# Changing an antibody Fv against a glutathione transferase

The target is a glutathione transferase from Panheteroptera: MVVKVTYFAMTGLGEPIRLMLAVTKTEFEDIRLNKEQWRKLKPTLKSPHLPMLEMDGRTLFQSLSISRYLARKHGLSGSNEEEDLDIDMTADTLEDMRRNVIVHYYQPDSEERNKGLKKSIEETIPFYLKLFEKQLEENNGYLAAGKLTWADIWFLSHSDYLSSLMGQDLLVNFPKLKKHQEALRGLPGIKEYLAKRPPHPQDHRVFFN

The starting Fv, with heavy (HC) and light (LC) chains each numbered sequentially: VH: EVQLQESGPSLVKPSQTLSLTCSVTGDSITNGFWSWIRKFPGNKLEYMGYIRYDGRTYYHPSLKSRISITRDTSKNQYYLQLNSVTTEDTATYYCASLGQGVWGAGTTVTVSS VL: DIVLTQSPATLSVTPGDSVSLSCRASQSIIHILHWYQQKSHESPRLLIKYAESLESGIPSRFSGSGSGTDFTLSINSVETEDFGMYFCQQDLKYPFTFGGGTKLEIK

Computed backbone of the complex, before any changes:
Amino acid sequence: MVVKVTYFAMTGLGEPIRLMLAVTKTEFEDIRLNKEQWRKLKPTLKSPHLPMLEMDGRTLFQSLSISRYLARKHGLSGSNEEEDLDIDMTADTLEDMRRNVIVHYYQPDSEERNKGLKKSIEETIPFYLKLFEKQLEENNGYLAAGKLTWADIWFLSHSDYLSSLMGQDLLVNFPKLKKHQEALRGLPGIKEYLAKRPPHPQDHRVFFN
Amino acid sequence: EVQLQESGPSLVKPSQTLSLTCSVTGDSITNGFWSWIRKFPGNKLEYMGYIRYDGRTYYHPSLKSRISITRDTSKNQYYLQLNSVTTEDTATYYCASLGQGVWGAGTTVTVSS
Amino acid sequence: DIVLTQSPATLSVTPGDSVSLSCRASQSIIHILHWYQQKSHESPRLLIKYAESLESGIPSRFSGSGSGTDFTLSINSVETEDFGMYFCQQDLKYPFTFGGGTKLEIK
Repeated sequence: MVVKVTYFAMTGLGEPIRLMLAVTKTEFEDIRLNKEQWRKLKPTLKSPHLPMLEMDGRTLFQSLSISRYLARKHGLSGSNEEEDLDIDMTADTLEDMRRNVIVHYYQPDSEERNKGLKKSIEETIPFYLKLFEKQLEENNGYLAAGKLTWADIWFLSHSDYLSSLMGQDLLVNFPKLKKHQEALRGLPGIKEYLAKRPPHPQDHRVFFN
Repeated sequence: EVQLQESGPSLVKPSQTLSLTCSVTGDSITNGFWSWIRKFPGNKLEYMGYIRYDGRTYYHPSLKSRISITRDTSKNQYYLQLNSVTTEDTATYYCASLGQGVWGAGTTVTVSS
Repeated sequence: DIVLTQSPATLSVTPGDSVSLSCRASQSIIHILHWYQQKSHESPRLLIKYAESLESGIPSRFSGSGSGTDFTLSINSVETEDFGMYFCQQDLKYPFTFGGGTKLEIK
């Protein structure tokens, strides 16, 4: 009966689910685990995957699939095939950005890691953010379909996560994306969720070492 | 600053085609979604459809057989055509960018013999 | 189609009164509801997005609330420039739809 989200005590791939529940004003229990709590919980689960959503008597996983499901349930998906295509292309492109950055971040300390992080800040992230700035122009301040969809929530989550990994505001030189971020943070439901969200960890690798 | 201005005839005979122009300044119609909306006598508003930055369109299902929205990017204009009009199509017609919250002043079209 | 029903149809008030305008949706639209003002011979003016978010340049006497199916636009201490028509609008699902309007007029 109670909606529950379980993930590590960070944003990561749990945050899109939390934000989707927040924007739809769905009450939920926000379960945030440290490494030890996950180690104890994992063997008790039939499907030991995080993030995990318990909703309507089911246990769901895969952050992207959950986000799409919640969007369809609440009308934050495309209104036709063309809009769904635009949204899915945006979400997949956001995933490309995330994967191309985290592949470097979640390495042990080394010169090679530092080089990858520098490339992420200077080349990889700006390349994708320029594409998304253009999409905002084309879509009246949204990422797809000319209206609020789960693509915007997915971006809000990913940009916040990557900024915390890189230790700096990645949107500072992208005024339209910054305005978009501020608008989404002010939405009913999201505003209240963010006001009580715990701070980001300084080193996200603590959950996986 | 984005501004929209409607133009076209104020009187159209039944069974003819209503043709309106929206002239856009302050932004390119190759950015955003560009809408047509009408207000009937009695203040009811109807969303008619849009043309988007790449030329794709959406039409209200009740109008789908009669409506066409087109554009000329070199003039920064987009157009409404509504075929086979009746007196029930008498309304004030607006062009708008709803995402930006900007509307034209509207143009009143009367369909009468 | 999502039907937006506004009430009352007309609201007659004296400047200085505080008023509330209702918009009810035929199905849940979460908070994807916007409020417009239209004065005689003017284009519609966006007041509030997403039920509660006041647009830049709109006086703070305007506020919005609600989610799901029931929404309210409130005007605290009506001023003479506030008289006119008020519409709610949803853009969650096509076709986008508008309420029938509430006319705010001087008593």

All structures and binding effects described here were predicted by a model, and none was measured in a laboratory.

1. The first candidate combined HC N31V, R52L and S97N, and the modelled interaction got far weaker. In the starting design, HC N31 in CDR-H1 rested against target E137, HC R52 in CDR-H2 formed a salt bridge with target D86, and HC S97 in CDR-H3 only grazed target N140. Leucine cannot pair with a carboxylate, so losing the salt bridge is a plausible cause. However, the three changes came together, and the model found no reliable placement from which to read new contacts.

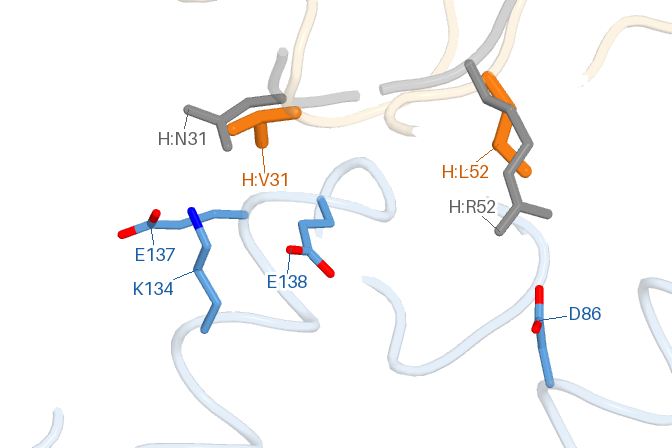
HC N31V and R52L laid onto the earlier pose near target D86, E137 and E138, with old side chains gray, new ones orange and target residues blue. The close-ups each come from a single predicted structure, whose polar contacts are dashed; only those that persist from model to model count as bonds in the text.

2. With LC Y50K alone, the Fv was much less likely to bind, by the model. This CDR-L2 tyrosine had hydrogen bonded to target Y142 and lain against both that residue and target L187. Lysine can donate a hydrogen bond, but it replaces a broad ring with a thin, charged chain that probably suits this partly hydrophobic patch poorly. The pose was too uncertain to confirm that.

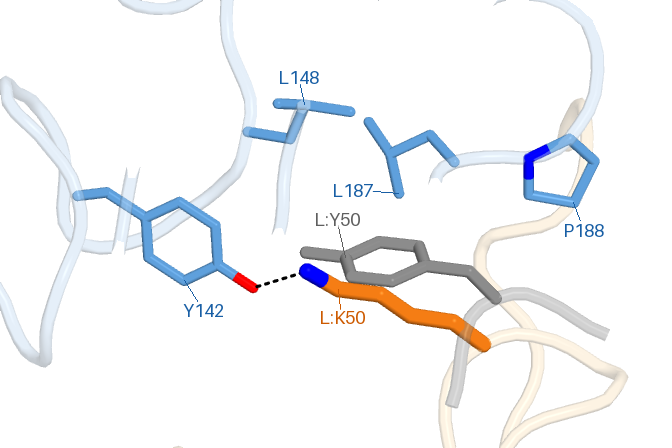
LC Y50K beside target Y142, L148, L187 and P188.

3. Next came HC F33H in CDR-H1, which sharply weakened the modelled interaction. The phenylalanine had packed against target N139, A145 and G146, while a backbone hydrogen bond linked it to target N140. Histidine is also aromatic, but smaller and more polar, so it may cover the alanine and glycine less well. Its own contacts could not be established.

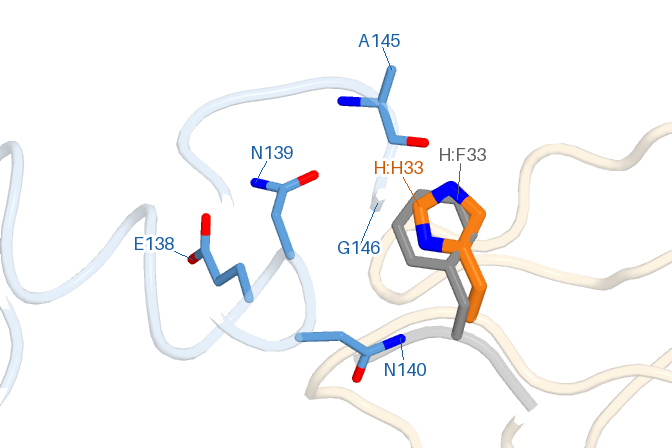
HC F33H among target N139, N140, A145 and G146.

4. HC G32L, HC R52P and LC Y50R together left the candidate far less likely to bind, by the model. HC G32 in CDR-H1 had made backbone-to-backbone hydrogen bonds with the helical target residues E137 and E138, a close approach that a side chain might obstruct. Proline removed the charge that HC R52 had offered target D86, and arginine replaced the LC ring lying on target Y142. With no dependable pose, any of these could have been responsible.

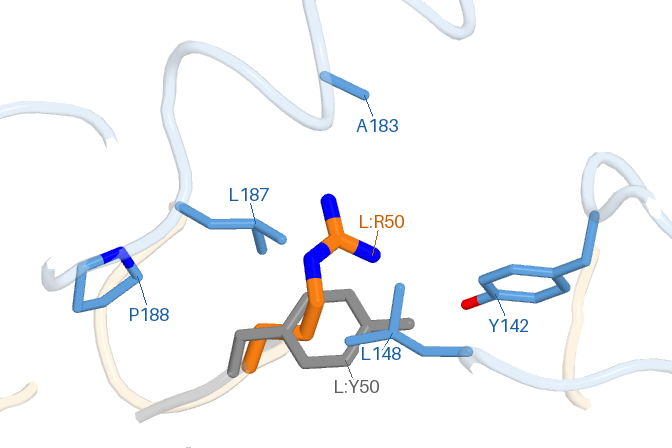
LC Y50R laid onto the earlier pose, with target Y142, L148, L187 and P188.

5. When HC G32V and F33P were paired with LC K93V, the modelled interaction became much weaker. LC K93 in CDR-L3 had only brushed target S79, whereas the two HC residues had held the stretch around target E137 to N140. Valine adds a branch next to the backbone, and proline lacks both an aromatic ring and an amide hydrogen. Disruption of CDR-H1 seems likely, though the model could not place this Fv with confidence.

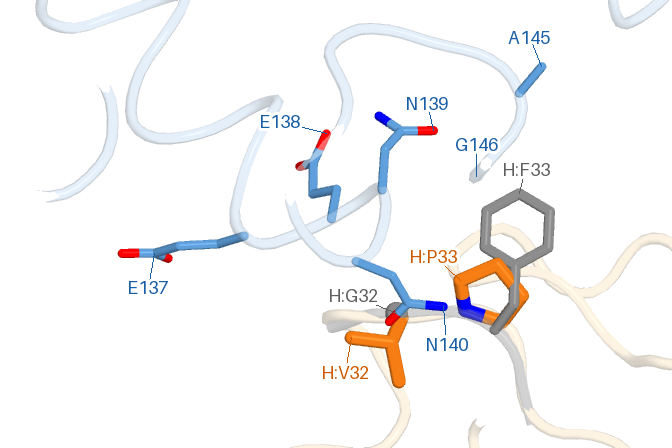
HC G32V and F33P laid onto the earlier pose, near target E137 to N140, A145 and G146.

6. This candidate carried HC G32K, HC R52Y and LC E52M, and its predicted chance of binding dropped steeply. Lysine might seem a good match for target E137 and E138, but HC G32 had met them through its backbone, perhaps with little room to spare. Tyrosine could not reproduce the salt bridge to target D86, and methionine replaced a CDR-L2 glutamate that had leaned on target P188. No trustworthy pose emerged, and the starting Fv remained the best design so far.

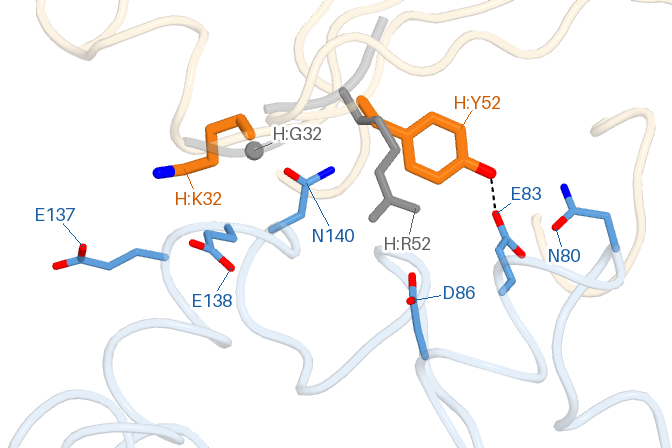
HC G32K and R52Y with target D86, E137, E138 and N140.

7. HC G99R, LC H31V and LC L92I made the modelled interaction stronger. In CDR-H3, the glycine had hardly reached target N140, while the arginine lay along target Y142, G146 and K147 and hydrogen bonded to the G146 backbone. In CDR-L1, valine kept the histidine's contact with target P188 and traded target V23 for K25. A small hydrophobic side chain may fit well between a proline ring and a lysine's carbon chain. In CDR-L3, isoleucine sat on target G75 as leucine had. The gain came despite LC E52 now lying near the like-charged target E192, and could not be assigned to one change. All three were carried forward.

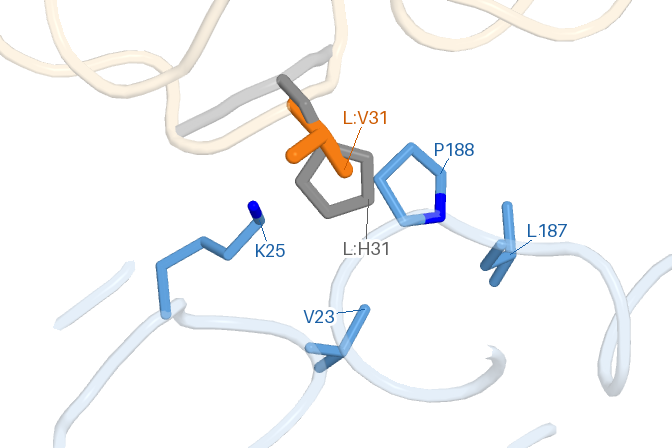
LC H31V near target V23, K25, L187 and P188.

8. On that new background, HC F33I made binding far less likely, by the model. Isoleucine kept the backbone hydrogen bond to target N140 but lost the ring's packing on target A145 and G146. Hydrophobicity alone was evidently not enough. Taken with the histidine result, this suggests the site prefers a large, flat, nonpolar face.

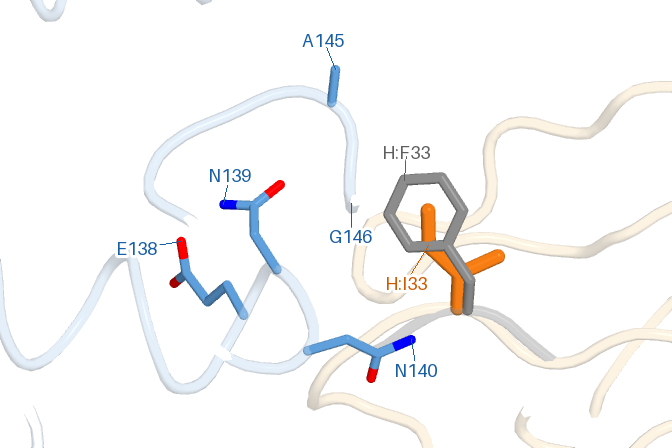
HC F33I beside target N139, N140, A145 and G146.

9. HC R99G restored the original glycine, and the modelled interaction got stronger. The arginine's contacts with target Y142, G146 and K147 disappeared, leaving only a faint touch on target N140, while the framework residue LC K49 regained a hydrogen bond to target Y142. The arginine may have crowded that lysine or placed unwelcome positive charge beside target K147. For all its contacts, it had been a predicted liability, which points to the LC pair as the source of candidate 7's gain. This became the best design so far.

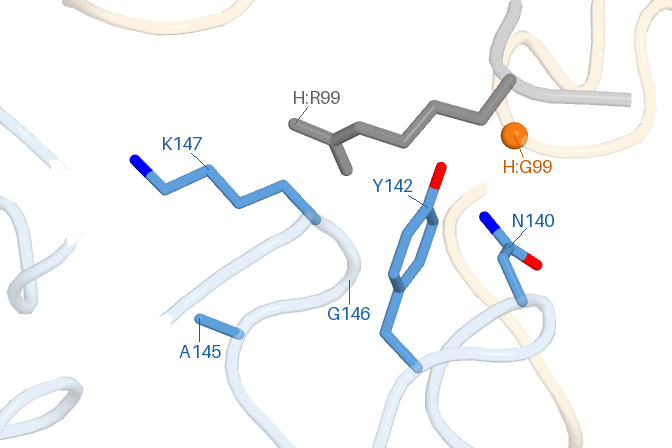
HC R99G with target N140, Y142, G146 and K147.

10. Combining HC N31K, F33Y and Y53K gave a weaker modelled interaction. HC K31 turned simple packing on target E137 into a salt bridge. HC Y33 still covered target A145 and G146, and hydrogen bonded to the A145 backbone in place of the earlier bond to N140. HC K53 in CDR-H2 stayed against target E138 and added a hydrogen bond to target N139. Elsewhere, LC I92 gained a backbone hydrogen bond to target K147, and LC Y94 lost its hydrogen bond to target E83. These mostly attractive contacts do not explain the result, although new polar bonds must always repay the cost of shedding water.

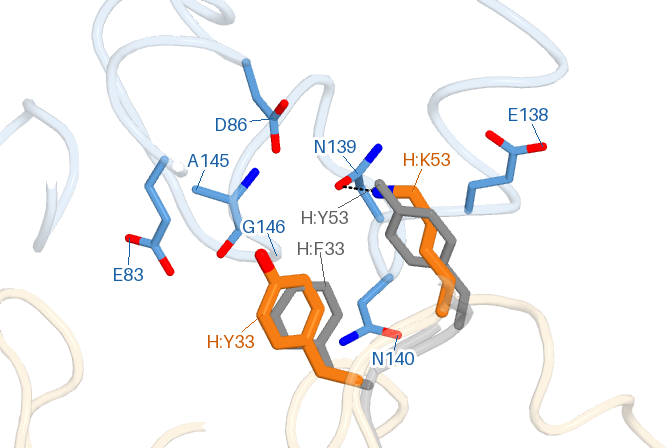
HC F33Y and Y53K near target E138, N139, A145 and G146.

11. After LC Y94L in CDR-L3, the Fv was more likely to bind, by the model. The tyrosine had packed on target S79 and E83 and hydrogen bonded to E83. Leucine gave up E83, stayed on S79 and made a backbone hydrogen bond there. Other contacts formed too: LC I92 made a backbone hydrogen bond to target K147, LC F96 packed against that lysine, and HC F33 reached target N139. The smaller side chain probably let the loop settle closer to the target, and the change was kept.

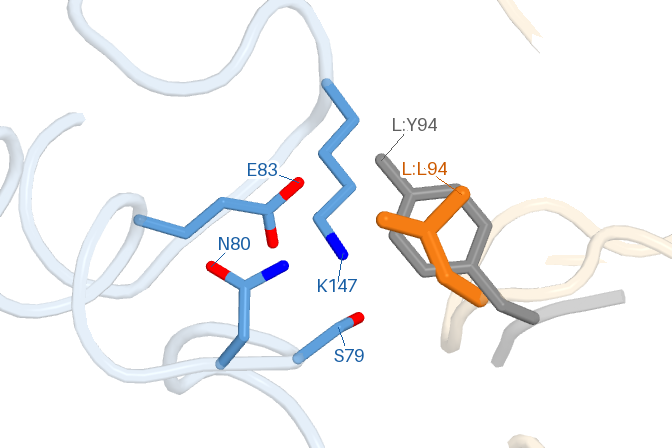
LC Y94L with target S79, N80, E83 and K147.

12. For HC Y53R with LC Y50V and F96D, the modelled interaction was far weaker. These changes removed the aromatic rings that had rested on target E138 (HC Y53), on target Y142, L148 and L187 (LC Y50), and on target K147 (LC F96). Arginine and aspartate offered complementary charges on paper, while valine had neither the tyrosine's reach nor its hydroxyl. The placement was unreliable, so the individual effects remained unknown.

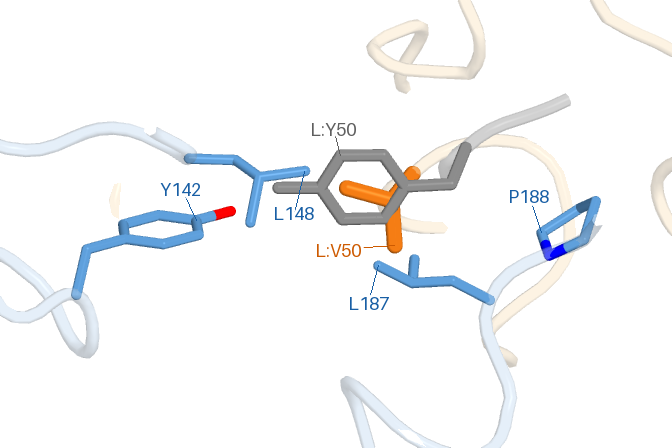
LC Y50V facing target Y142, L148, L187 and P188.

13. LC F96W, by itself, lowered the predicted likelihood of binding. Phenylalanine in this CDR-L3 position had packed against target K147, but tryptophan made only glancing contact. A new hydrogen bond from HC Y50 to target E83 did not make up for it. The larger ring may have been unable to take up the same position beside the lysine.

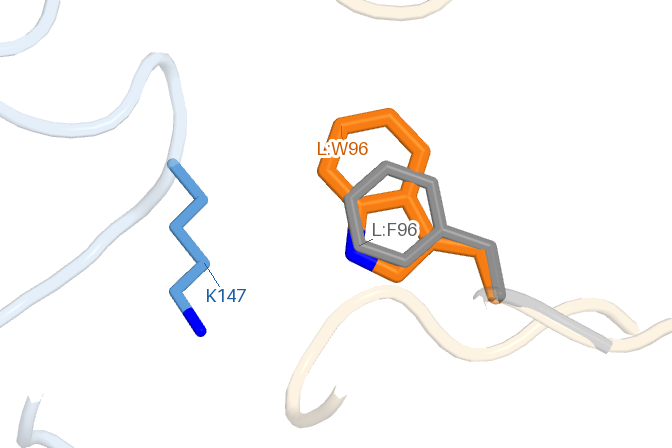
LC F96W next to target K147.

14. The modelled interaction weakened with HC F33I, HC Y50H and LC L94T. HC I33 packed on target N140 and made a backbone hydrogen bond to it, but left the ring's contacts with target N139, A145 and G146 vacant. HC Y50 in CDR-H2 had only skimmed target E83, and histidine made no lasting contact. LC T94 stayed on target S79 without leucine's backbone hydrogen bond, and LC F96 came off target K147. The loss was milder than for HC F33I alone, but both the background and the accompanying changes differed.

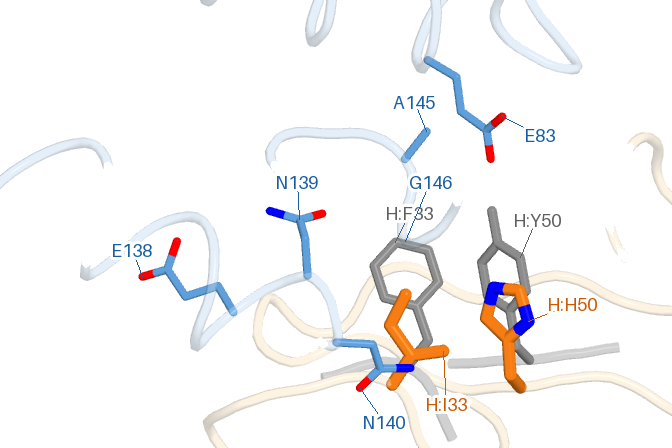
HC F33I and Y50H with target E83, N139, N140, A145 and G146.

15. LC Y50K, now made in the best design so far, left the Fv far less likely to bind, by the model. This time the contacts could be read. Lysine still touched and hydrogen bonded to target Y142, but lost the tyrosine's packing on target L148 and L187. Neighboring LC K49 also lost its hydrogen bond to target Y142, and relief of the like-charge contact between LC E52 and target E192 did not compensate. The tyrosine's value therefore seems to lie largely in its ring covering the leucines.

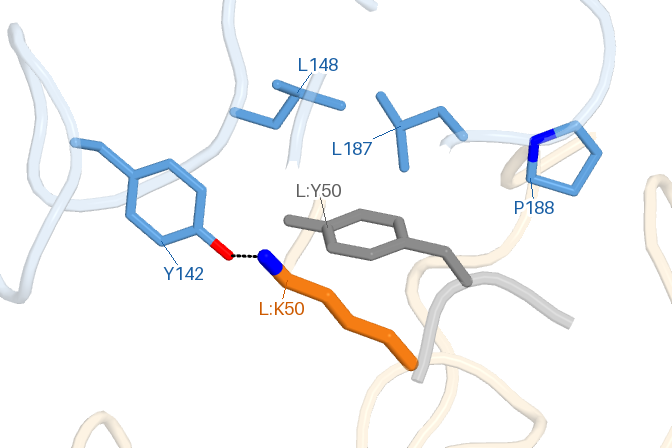
LC Y50K with target Y142, L148, L187 and P188.

Candidate 11 was the best overall, with a confidently predicted interface and a modelled interaction far stronger than the starting Fv's. It differed from the start only by LC H31V, L92I and Y94L.

Its sequence was: VH: EVQLQESGPSLVKPSQTLSLTCSVTGDSITNGFWSWIRKFPGNKLEYMGYIRYDGRTYYHPSLKSRISITRDTSKNQYYLQLNSVTTEDTATYYCASLGQGVWGAGTTVTVSS VL: DIVLTQSPATLSVTPGDSVSLSCRASQSIIVILHWYQQKSHESPRLLIKYAESLESGIPSRFSGSGSGTDFTLSINSVETEDFGMYFCQQDIKLPFTFGGGTKLEIK

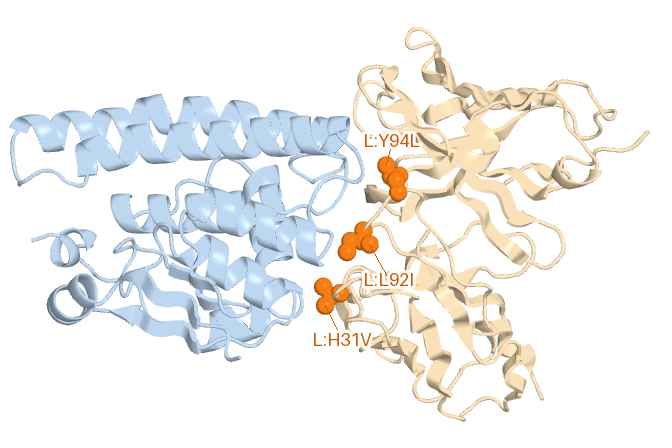
The final complex, with the target pale blue, the Fv pale orange and side chains that differ from the start as orange spheres.

For this target, the predictions favor well-fitted aromatic rings: phenylalanine at HC 33 over target N139, A145 and G146, tyrosine at LC 50 against target Y142, L148 and L187, and phenylalanine at LC 96 beside target K147. Each of these had support from single changes. They also favor leucine over tyrosine at LC 94 near target S79, and glycine over arginine at HC 99. LC V31, against target K25 and P188, and LC I92, on target G75, were supported only as a pair.

On the acidic helices, the modelled interface kept HC G32 close to the backbone of target E138, HC R52 paired with target D86 and HC R56 with target E82. The evidence here is thinner, since HC 32 and 52 were changed only in combinations and HC 56 was never changed. The predictions argue against replacing the key rings with smaller or charged side chains, enlarging LC 96 to tryptophan, or assuming that an extra salt bridge or hydrogen bond will improve a design.